Shaping a nanobody against the adaptor protein ClpS

This site on ClpS, the ATP-dependent Clp protease adaptor from Saprospiraceae, poses a problem of mixed chemistry. Aromatic and aliphatic side chains on its helices lie close to acidic and polar groups, some of them in an adjoining loop. A binder has to cover the greasy parts while leaving the polar ones with partners or access to water.

The target sequence is: MSTFSFSSYESEEVLLDETTTIDQQELIVYNDDHNTFEWVINCFVDVLRHTQEQAEQLSYMIHFTGKASVKIGSYIMLKPFKEALTDKGLSVVIS

The starting binder, a nanobody of 121 residues, is: QVQLVESGGGLVQAGGSLRLSCAASGYTSSIKAMGWFRQAPGKEREGVAAMIFSINVALYADSVKGRFTISRDKGKNTVYLQMDSLKPEDTATYYCAAATRGSYIKGKGQWGQGTQVTVSS

Computed backbone of the complex, before any changes:
Amino acid sequence: MSTFSFSSYESEEVLLDETTTIDQQELIVYNDDHNTFEWVINCFVDVLRHTQEQAEQLSYMIHFTGKASVKIGSYIMLKPFKEALTDKGLSVVIS
Amino acid sequence: QVQLVESGGGLVQAGGSLRLSCAASGYTSSIKAMGWFRQAPGKEREGVAAMIFSINVALYADSVKGRFTISRDKGKNTVYLQMDSLKPEDTATYYCAAATRGSYIKGKGQWGQGTQVTVSS
């Protein structure tokens, strides 16, 4: 499966985009071949409290582009989300 | 349970246009997004464009933005890829893909047979 190449213009989601940039890291979820769309969508709703629509958009973005940023914040804020999503079988990093 | 049939490929001169179609049949009510991937000889398959049905949002690869347009036939599970200002580097086999909530997020086995697009210089 190839990964899309995207410019910064298409960079994502503005779901939790904040103007505070000093500690801004991204919670990034990568595509994988063992989770269903339904599972991933439910994880985003349950763990990240996304709306159904936001979770669907991000899940299909991961499918077609290879990855998506699903939350922005400090490392300390993101770490429990990374751990929860990882425990649910998703491929997740903070960067 | 979903069958995808691509059509509209062919040979065209650089700067020309083609319109690809992908018709879905079977359990089409389960389809949530449809899109296009392409693969040139010796290269990995890459995403081109996609339509997310629930929010009617189109996604494009950077290499095709402004030249390609994905659209959906309202009330049907058919998507089109209008390809304008074609370049020789667009030469590839174009595959339609469909995504359902029960599909794996990487989408194995959800592809059509492909349609060849050849752009001559």
């Amino acid at each position: 499966m190839s990964t899309f190449s995207f410019s910064s213009y298409e960079s994502e989601e503005v779901l939790l985009d904040e103007t505070t940039t000093i500690d801004q890291q991204e919670l990034i979820v990568y595509n994988d071949d063992h989770n269903t769309f339904e599972w991933v969508i439910n994880c985003f709703v349950d763990v990240l409290r996304h709306t159904q629509e936001q979770a669907e958009q991000l899940s299909y973005m991961i499918h077609f582009t290879g990855k998506a940023s699903v939350k922005i914040g400090s490392y300390i804020m993101l770490k429990p989300f990374k751990e929860a999503l990882t425990d649910k079988g998703l491929s997740v990093v903070i960067s | 349970q979903v069958q995808l049939v691509e059509s509209g490929g062919g040979l065209v001169q650089a700067g020309g246009s083609l319109r690809l179609s992908c018709a879905a049949s079977g359990y089409t009510s389960s389809i949530k997004a449809m899109g296009w991937f392409r693969q040139a000889p010796g290269k990995e398959r890459e995403g081109v464009a996609a339509m997310i049905f629930s929010i009617n949002v189109a996604l494009y690869a950077d290499s095709v933005k402004g030249r390609f347009t994905i659209s959906r036939d309202k009330g049907k599970n058919t998507v089109y890829l209008q390809m304008d200002s074609l370049k020789p580097e667009d030469t590839a086999t174009y595959y339609c893909a469909a995504a359902t909530r029960g599909s794996y997020i990487k989408g194995k086995g959800q592809w059509g047979q492909g349609t060849q697009v050849t752009v001559s210089s």

All structures and binding effects here come from computation, and none is an experimental finding. Residues are numbered sequentially along each chain, not by an antibody scheme. Every change is made in the binder, on the best design so far.

At the start, the binder's CDR1, CDR2 and framework meet helical target residues such as Gln57, Tyr60 and Phe64. Its CDR3 runs along the target loop from Asn31 to Thr36 and onto the neighboring helices.

The first variant changes Ser103 to Leu and Lys106 to Met, both in CDR3, and I'd call the pair neutral for predicted binding. Ser103 has a backbone hydrogen bond to target Phe37, whereas Leu103 only grazes the surface. The pose shifts, and Met106 lies against target Phe37, Val40 and Ile62, where Lys106 followed the polar loop. Gains and losses seem to cancel, and the starting design stays.

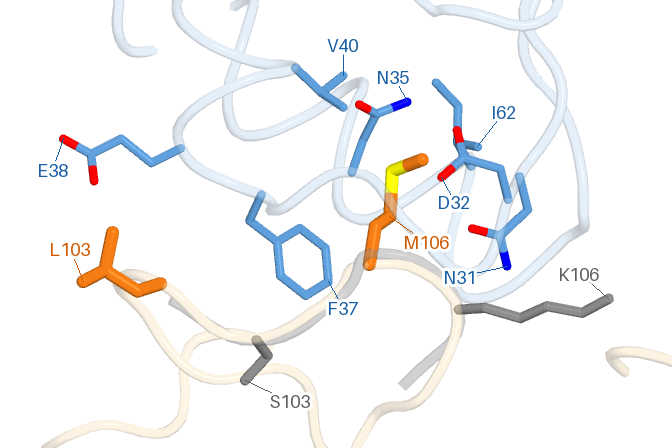
Ser103 to Leu and Lys106 to Met near target Asn31, Phe37 and Val40, with old side chains gray, new ones orange and target residues blue. Throughout, dashed lines are the polar contacts of just the one model drawn; the discussion ignores those that don't recur across predictions.

Lys106 to Asn enters as a predicted improvement on the best design so far. The shorter, neutral side chain keeps the position against target Asp32 and Asp33, and a backbone hydrogen bond to Asn31 survives, though the one to Asp32 goes. Binder Lys108 gains a hydrogen bond to the backbone of target Asp33, so Asn may let CDR3 settle better along the loop. The change is carried forward.

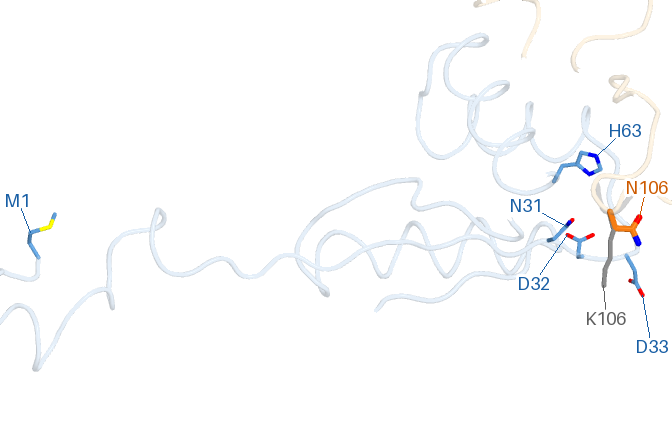
Lys106 to Asn beside target Asn31, Asp32 and Asp33.

Thr100 to Leu, in CDR3, is flagged for a predicted loss of affinity. Thr100 only brushes target Phe37, and Leu finds no lasting contact. Next door, binder Arg101 loses its salt bridge to target Glu56 and its backbone bond to Glu38, which suggests that position 100 helps to place its neighbor.

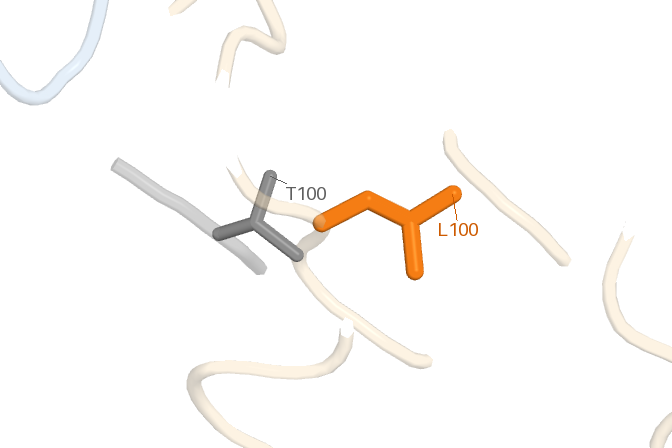
Thr100 to Leu, with no target residue close enough to be drawn.

I'd call Arg101 to Tyr with Tyr104 to Phe a heavy loser for predicted binding. Beforehand, Arg101 pairs with target Glu56 and Tyr104 rests on target His34; afterward, the binder cannot be placed reliably. Removing a positive charge from an acidic patch is a plausible cause, but the two changes cannot be separated.

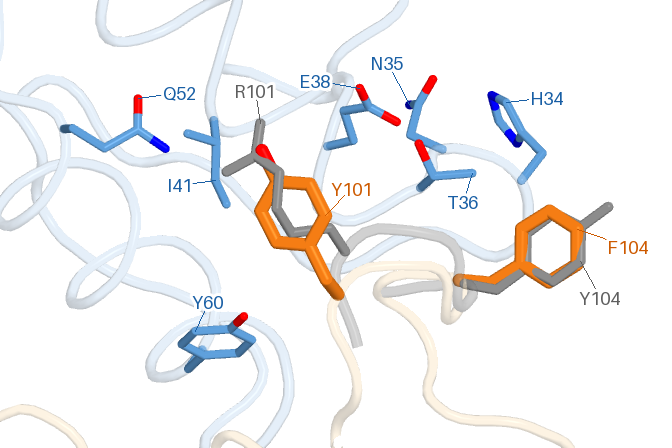
Arg101 to Tyr and Tyr104 to Phe, with target His34, Thr36, Glu38 and Ile41.

Gly102 to Pro registers as a large predicted regression, with no dependable model of the complex. The glycine makes only glancing contact with target Thr36, but it sits between two CDR3 residues that form backbone bonds to the target. Proline's ring probably forbids the shape this stretch needs.

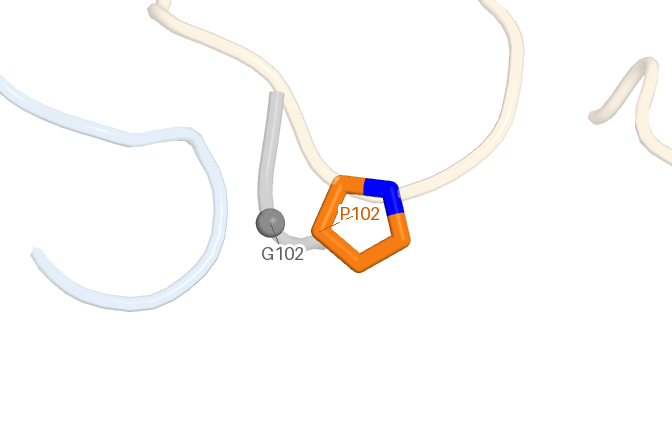
Gly102 to Pro, with no target residue near enough to show.

The flag on Tyr104 to Met is a predicted drop in affinity. Met keeps the contact with target His34 and adds Asn35, while binder Lys108 loses its bond to target Asp33. A flat, rigid ring may suit this loop better than a flexible chain does.

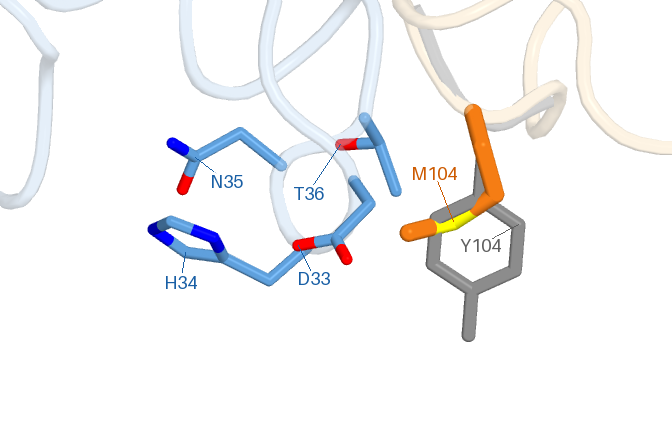
Tyr104 to Met beside target Asp33, His34, Asn35 and Thr36.

Ile52 to Val, in CDR2, I'd call a loser for modelled binding. Ile lies against target Gln57 and Tyr60, and Val, one carbon smaller, reaches only Tyr60. The thinner packing may be the cost, although contacts also shift elsewhere, including the loss of binder Lys108's hydrogen bond.

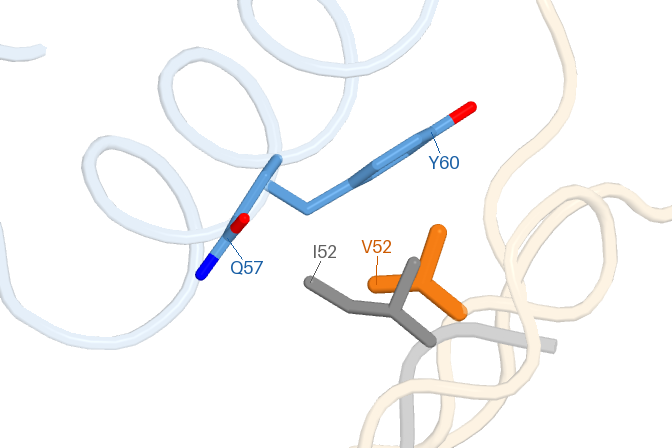
Ile52 to Val next to target Gln57 and Tyr60.

Ile105 to Asp comes in far below the best design so far in predicted binding. This CDR3 isoleucine sits in a largely hydrophobic pocket formed by target Phe37, Val40, Ser59, Ile62 and His63. With Asp, no trustworthy pose emerges, probably because a carboxylate would have to shed its water to enter such a pocket.

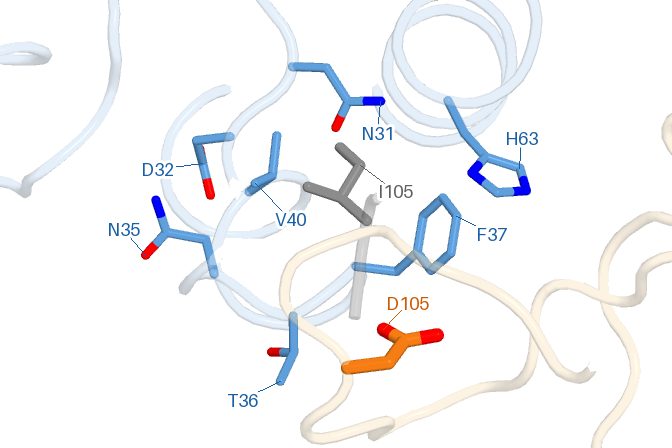
Ile105 to Asp, laid onto the earlier design's pose, near target Asn35, Phe37, Val40 and His63.

Lys32 to Leu, in CDR1, is flagged for a predicted gain in affinity. Lys lies on target Tyr60, whereas Leu meets target Phe37 and Glu56. Binder Ala50 and Leu59 now contact Tyr60, and Leu59 also reaches target Phe64. An uncharged, greasy side chain seems to let the binder close more snugly over these aromatic rings. Leu32 is kept alongside Asn106.

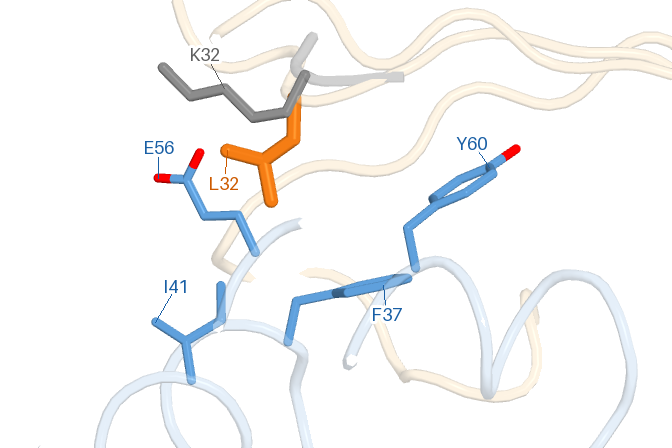
Lys32 to Leu with target Phe37, Ile41, Glu56 and Tyr60.

I'd call Ala99 to Val, at the base of CDR3, a loser for predicted binding. Ala fits against target Phe37 and Tyr60. Val adds target His63, but the pose shifts, binder Ala50 and Leu59 give up their newly won contacts with Tyr60 and Phe64, and Arg101 loses its backbone bond to target Glu38. There appears to be little room for more than a methyl group.

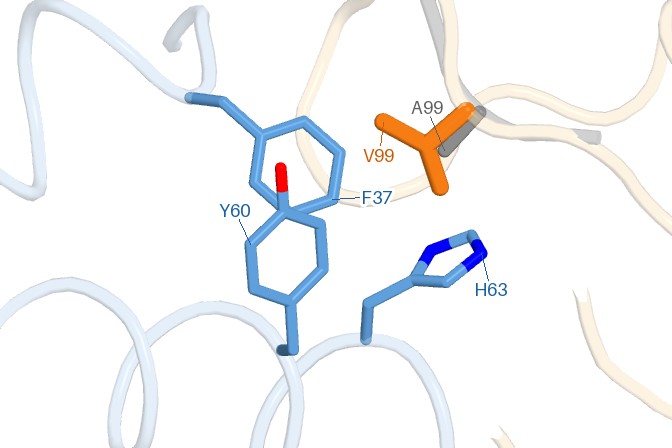
Ala99 to Val near target Phe37, Tyr60 and His63, with the old binder laid onto the new pose.

Tyr104 to Met, now in the presence of Leu32, enters as a large predicted regression. Tyr here spans target His34 and Thr36, while Met touches His34 and Asn35, and binder Asn106 loses contact with target Asp32. These modest differences do not explain the size of the drop.

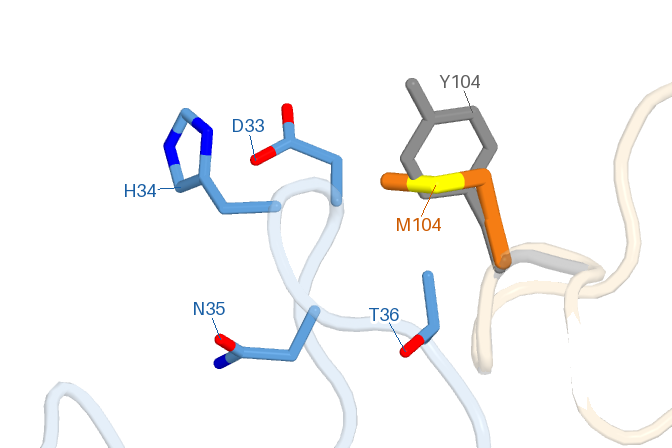
Tyr104 to Met in the Leu32 design, beside target His34, Asn35 and Thr36.

Asn106 to Arg carries a flag for a large loss of predicted affinity. Arg keeps the contacts of Asn and adds a salt bridge to target Asp33 and a backbone bond to Asp32, so the contacts do not account for the result. An attractive charge pair is no guarantee of a better design.

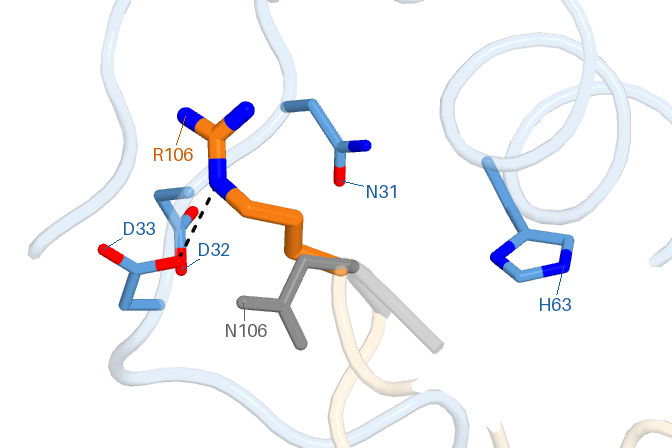
Asn106 to Arg beside target Asn31, Asp32 and Asp33.

Asn106 to Asp I'd call a heavy loser for computed binding. Asp matches Asn in size but brings a negative charge up to target Asp32 and Asp33. A backbone bond to Asp32 replaces the one to Asn31, and binder Ile105 loses touch with target Ser59 and Ile62. Repulsion may be disturbing the neighboring pocket fit.

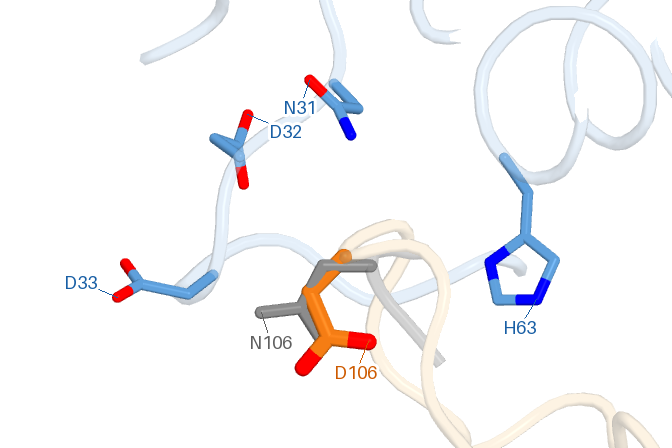
Asn106 to Asp with target Asn31, Asp32 and Asp33.

Ile105 to Asp, repeated with Leu32 in place, registers as a steep predicted regression. Ile still lies against target Phe37, Val40 and Ile62, and Asp again leaves no credible pose. The change in CDR1 evidently does not offset a charge at this position.

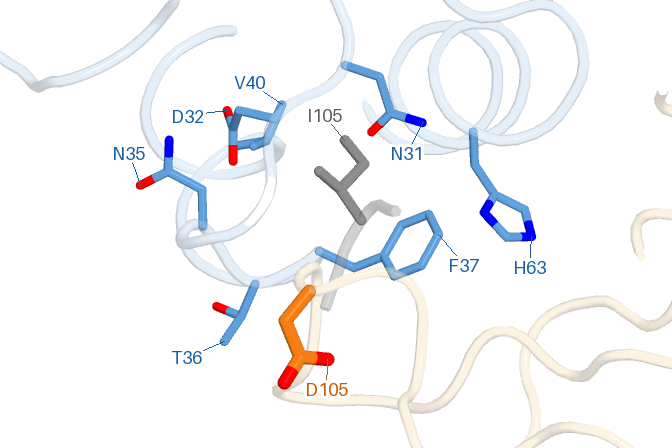
Ile105 to Asp in the Leu32 design, laid onto the earlier pose near target Phe37, Val40 and His63.

The flag on Tyr104 to Pro is a predicted loss of affinity. Where Tyr rests on target His34 and Thr36, Pro merely skims Asn35, Thr36 and Phe37. Its small ring seems unable to supply the surface that the aromatic one does.

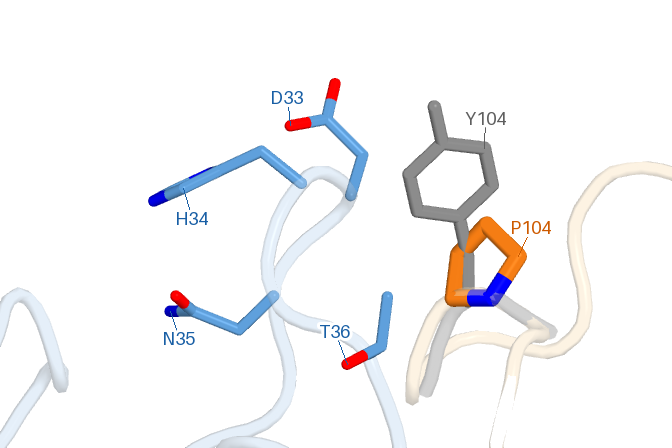
Tyr104 to Pro beside target His34, Asn35 and Thr36.

I'd call Ile52 to Val with Ile105 to Leu a winner for predicted binding. Val52 again keeps target Tyr60 and gives up Gln57. Leu105 holds the pocket and the backbone bonds to target Asn35 and His63, touching Asn31 in place of Asp32. Binder Arg101 gains contact with target Ile41, and Ser103 with target Phe37. Since Val52 alone fared worse earlier, it is tempting to credit leucine's different branching, but that was another background and Leu105 is never tried alone. Both changes are carried forward.

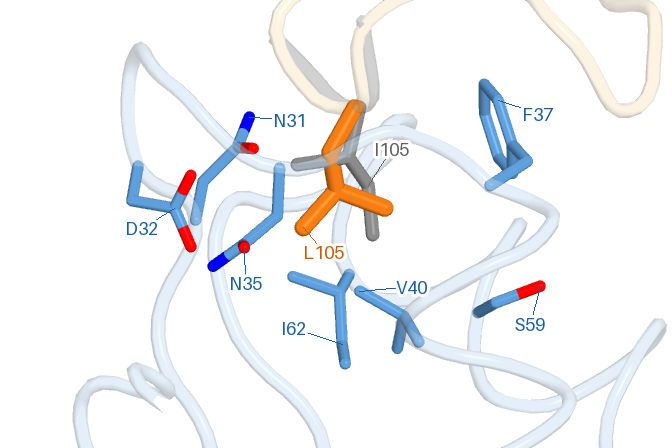
Ile105 to Leu among target Asn31, Phe37, Val40, Ser59 and Ile62.

Tyr104 to Met, on this updated design, enters as a predicted regression. Met once more trades target Thr36 for Asn35. Binder Asn106 gains hydrogen bonds to the target loop, but Arg101 and Lys108 lose theirs to target Asn42 and Asp33. The same direction in three backgrounds suggests a consistent preference for Tyr.

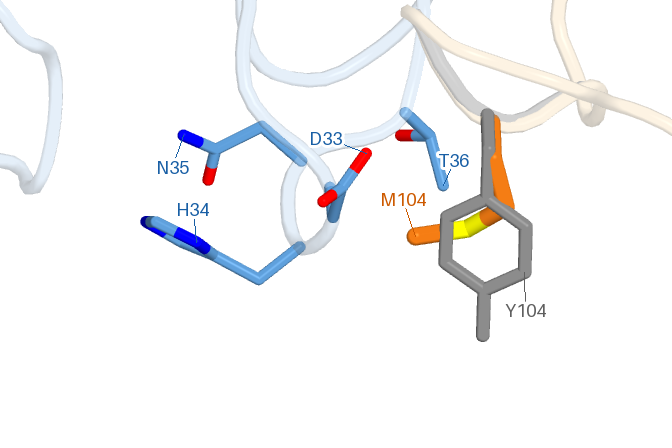
Tyr104 to Met in the Leu105 design, with target His34, Asn35 and Thr36.

Gly102 to Pro, on the same design, is flagged for a large predicted loss. Gly still scarcely meets target Thr36, and with Pro the pose is again unresolved, which fits a role in backbone shape.

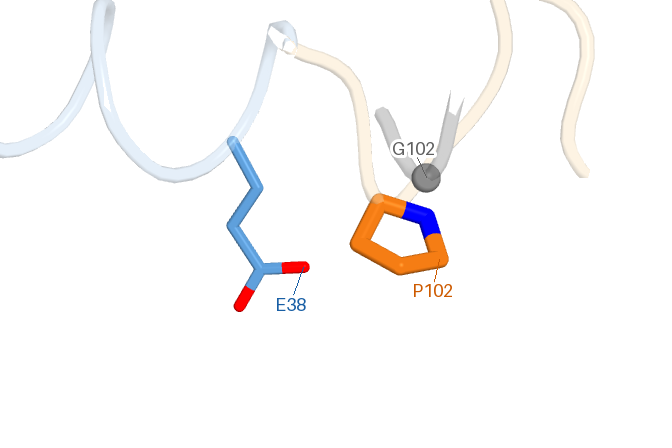
Gly102 to Pro, laid onto the earlier design's pose near target Glu38.

Arg101 to Ser with Leu105 to Asp I'd call a heavy loser for predicted binding, and no reliable complex is modelled. Ser is too short and uncharged to reproduce the contacts of Arg with target Ile41, Asn42 and Glu56, while Asp puts a charge where Leu filled the pocket. Asp105 alone was enough to unsettle earlier designs, so this says little about Ser101.

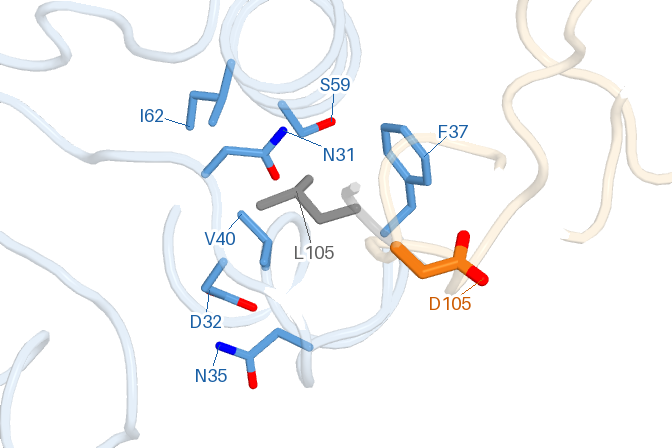
Leu105 to Asp, laid onto the earlier design's pose among target Phe37, Val40, Ser59 and Ile62.

The best design overall carries Lys32 to Leu, Ile52 to Val, Ile105 to Leu and Lys106 to Asn. It is predicted to bind far better than the start, and its interface is modelled with confidence.

Its sequence is: QVQLVESGGGLVQAGGSLRLSCAASGYTSSILAMGWFRQAPGKEREGVAAMVFSINVALYADSVKGRFTISRDKGKNTVYLQMDSLKPEDTATYYCAAATRGSYLNGKGQWGQGTQVTVSS

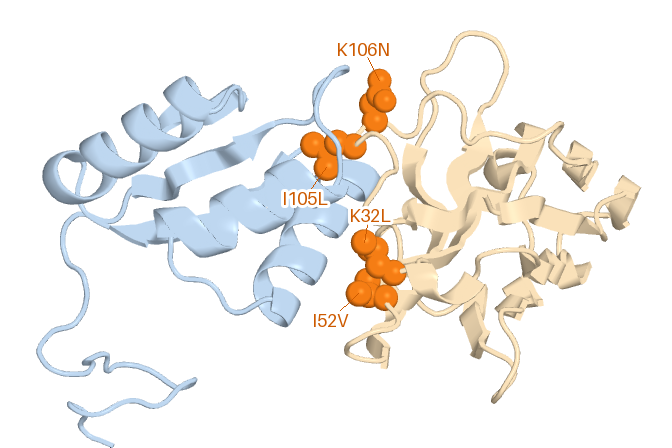
The final complex, with the target pale blue, the binder pale orange and side chains that differ from the start as orange spheres.

Against this target, the predictions favor a branched hydrophobic residue at binder position 105, filling the pocket at target Phe37, Val40 and Ile62 while the backbone bonds to Asn35 and His63. Around it, they favor Tyr104 on target His34 and Thr36, and a small, neutral Asn106 beside the acidic loop. Binder Arg101 pairs with target Glu56 and looks worth keeping, though it is never changed alone. Over the target's aromatic residues Phe37, Tyr60 and Phe64, the favored surface is nonpolar, with binder Leu32, a small Ala99 and aliphatic residues at 50, 52 and 59; Val52 is supported only together with Leu105.

The predictions argue against Asp at binder position 105, either charge at 106, Met or Pro at 104, Pro at 102, and extra bulk at 99 or 100. They favor side chains that fit without disturbing CDR3's backbone bonds, even over ones that add contacts of their own.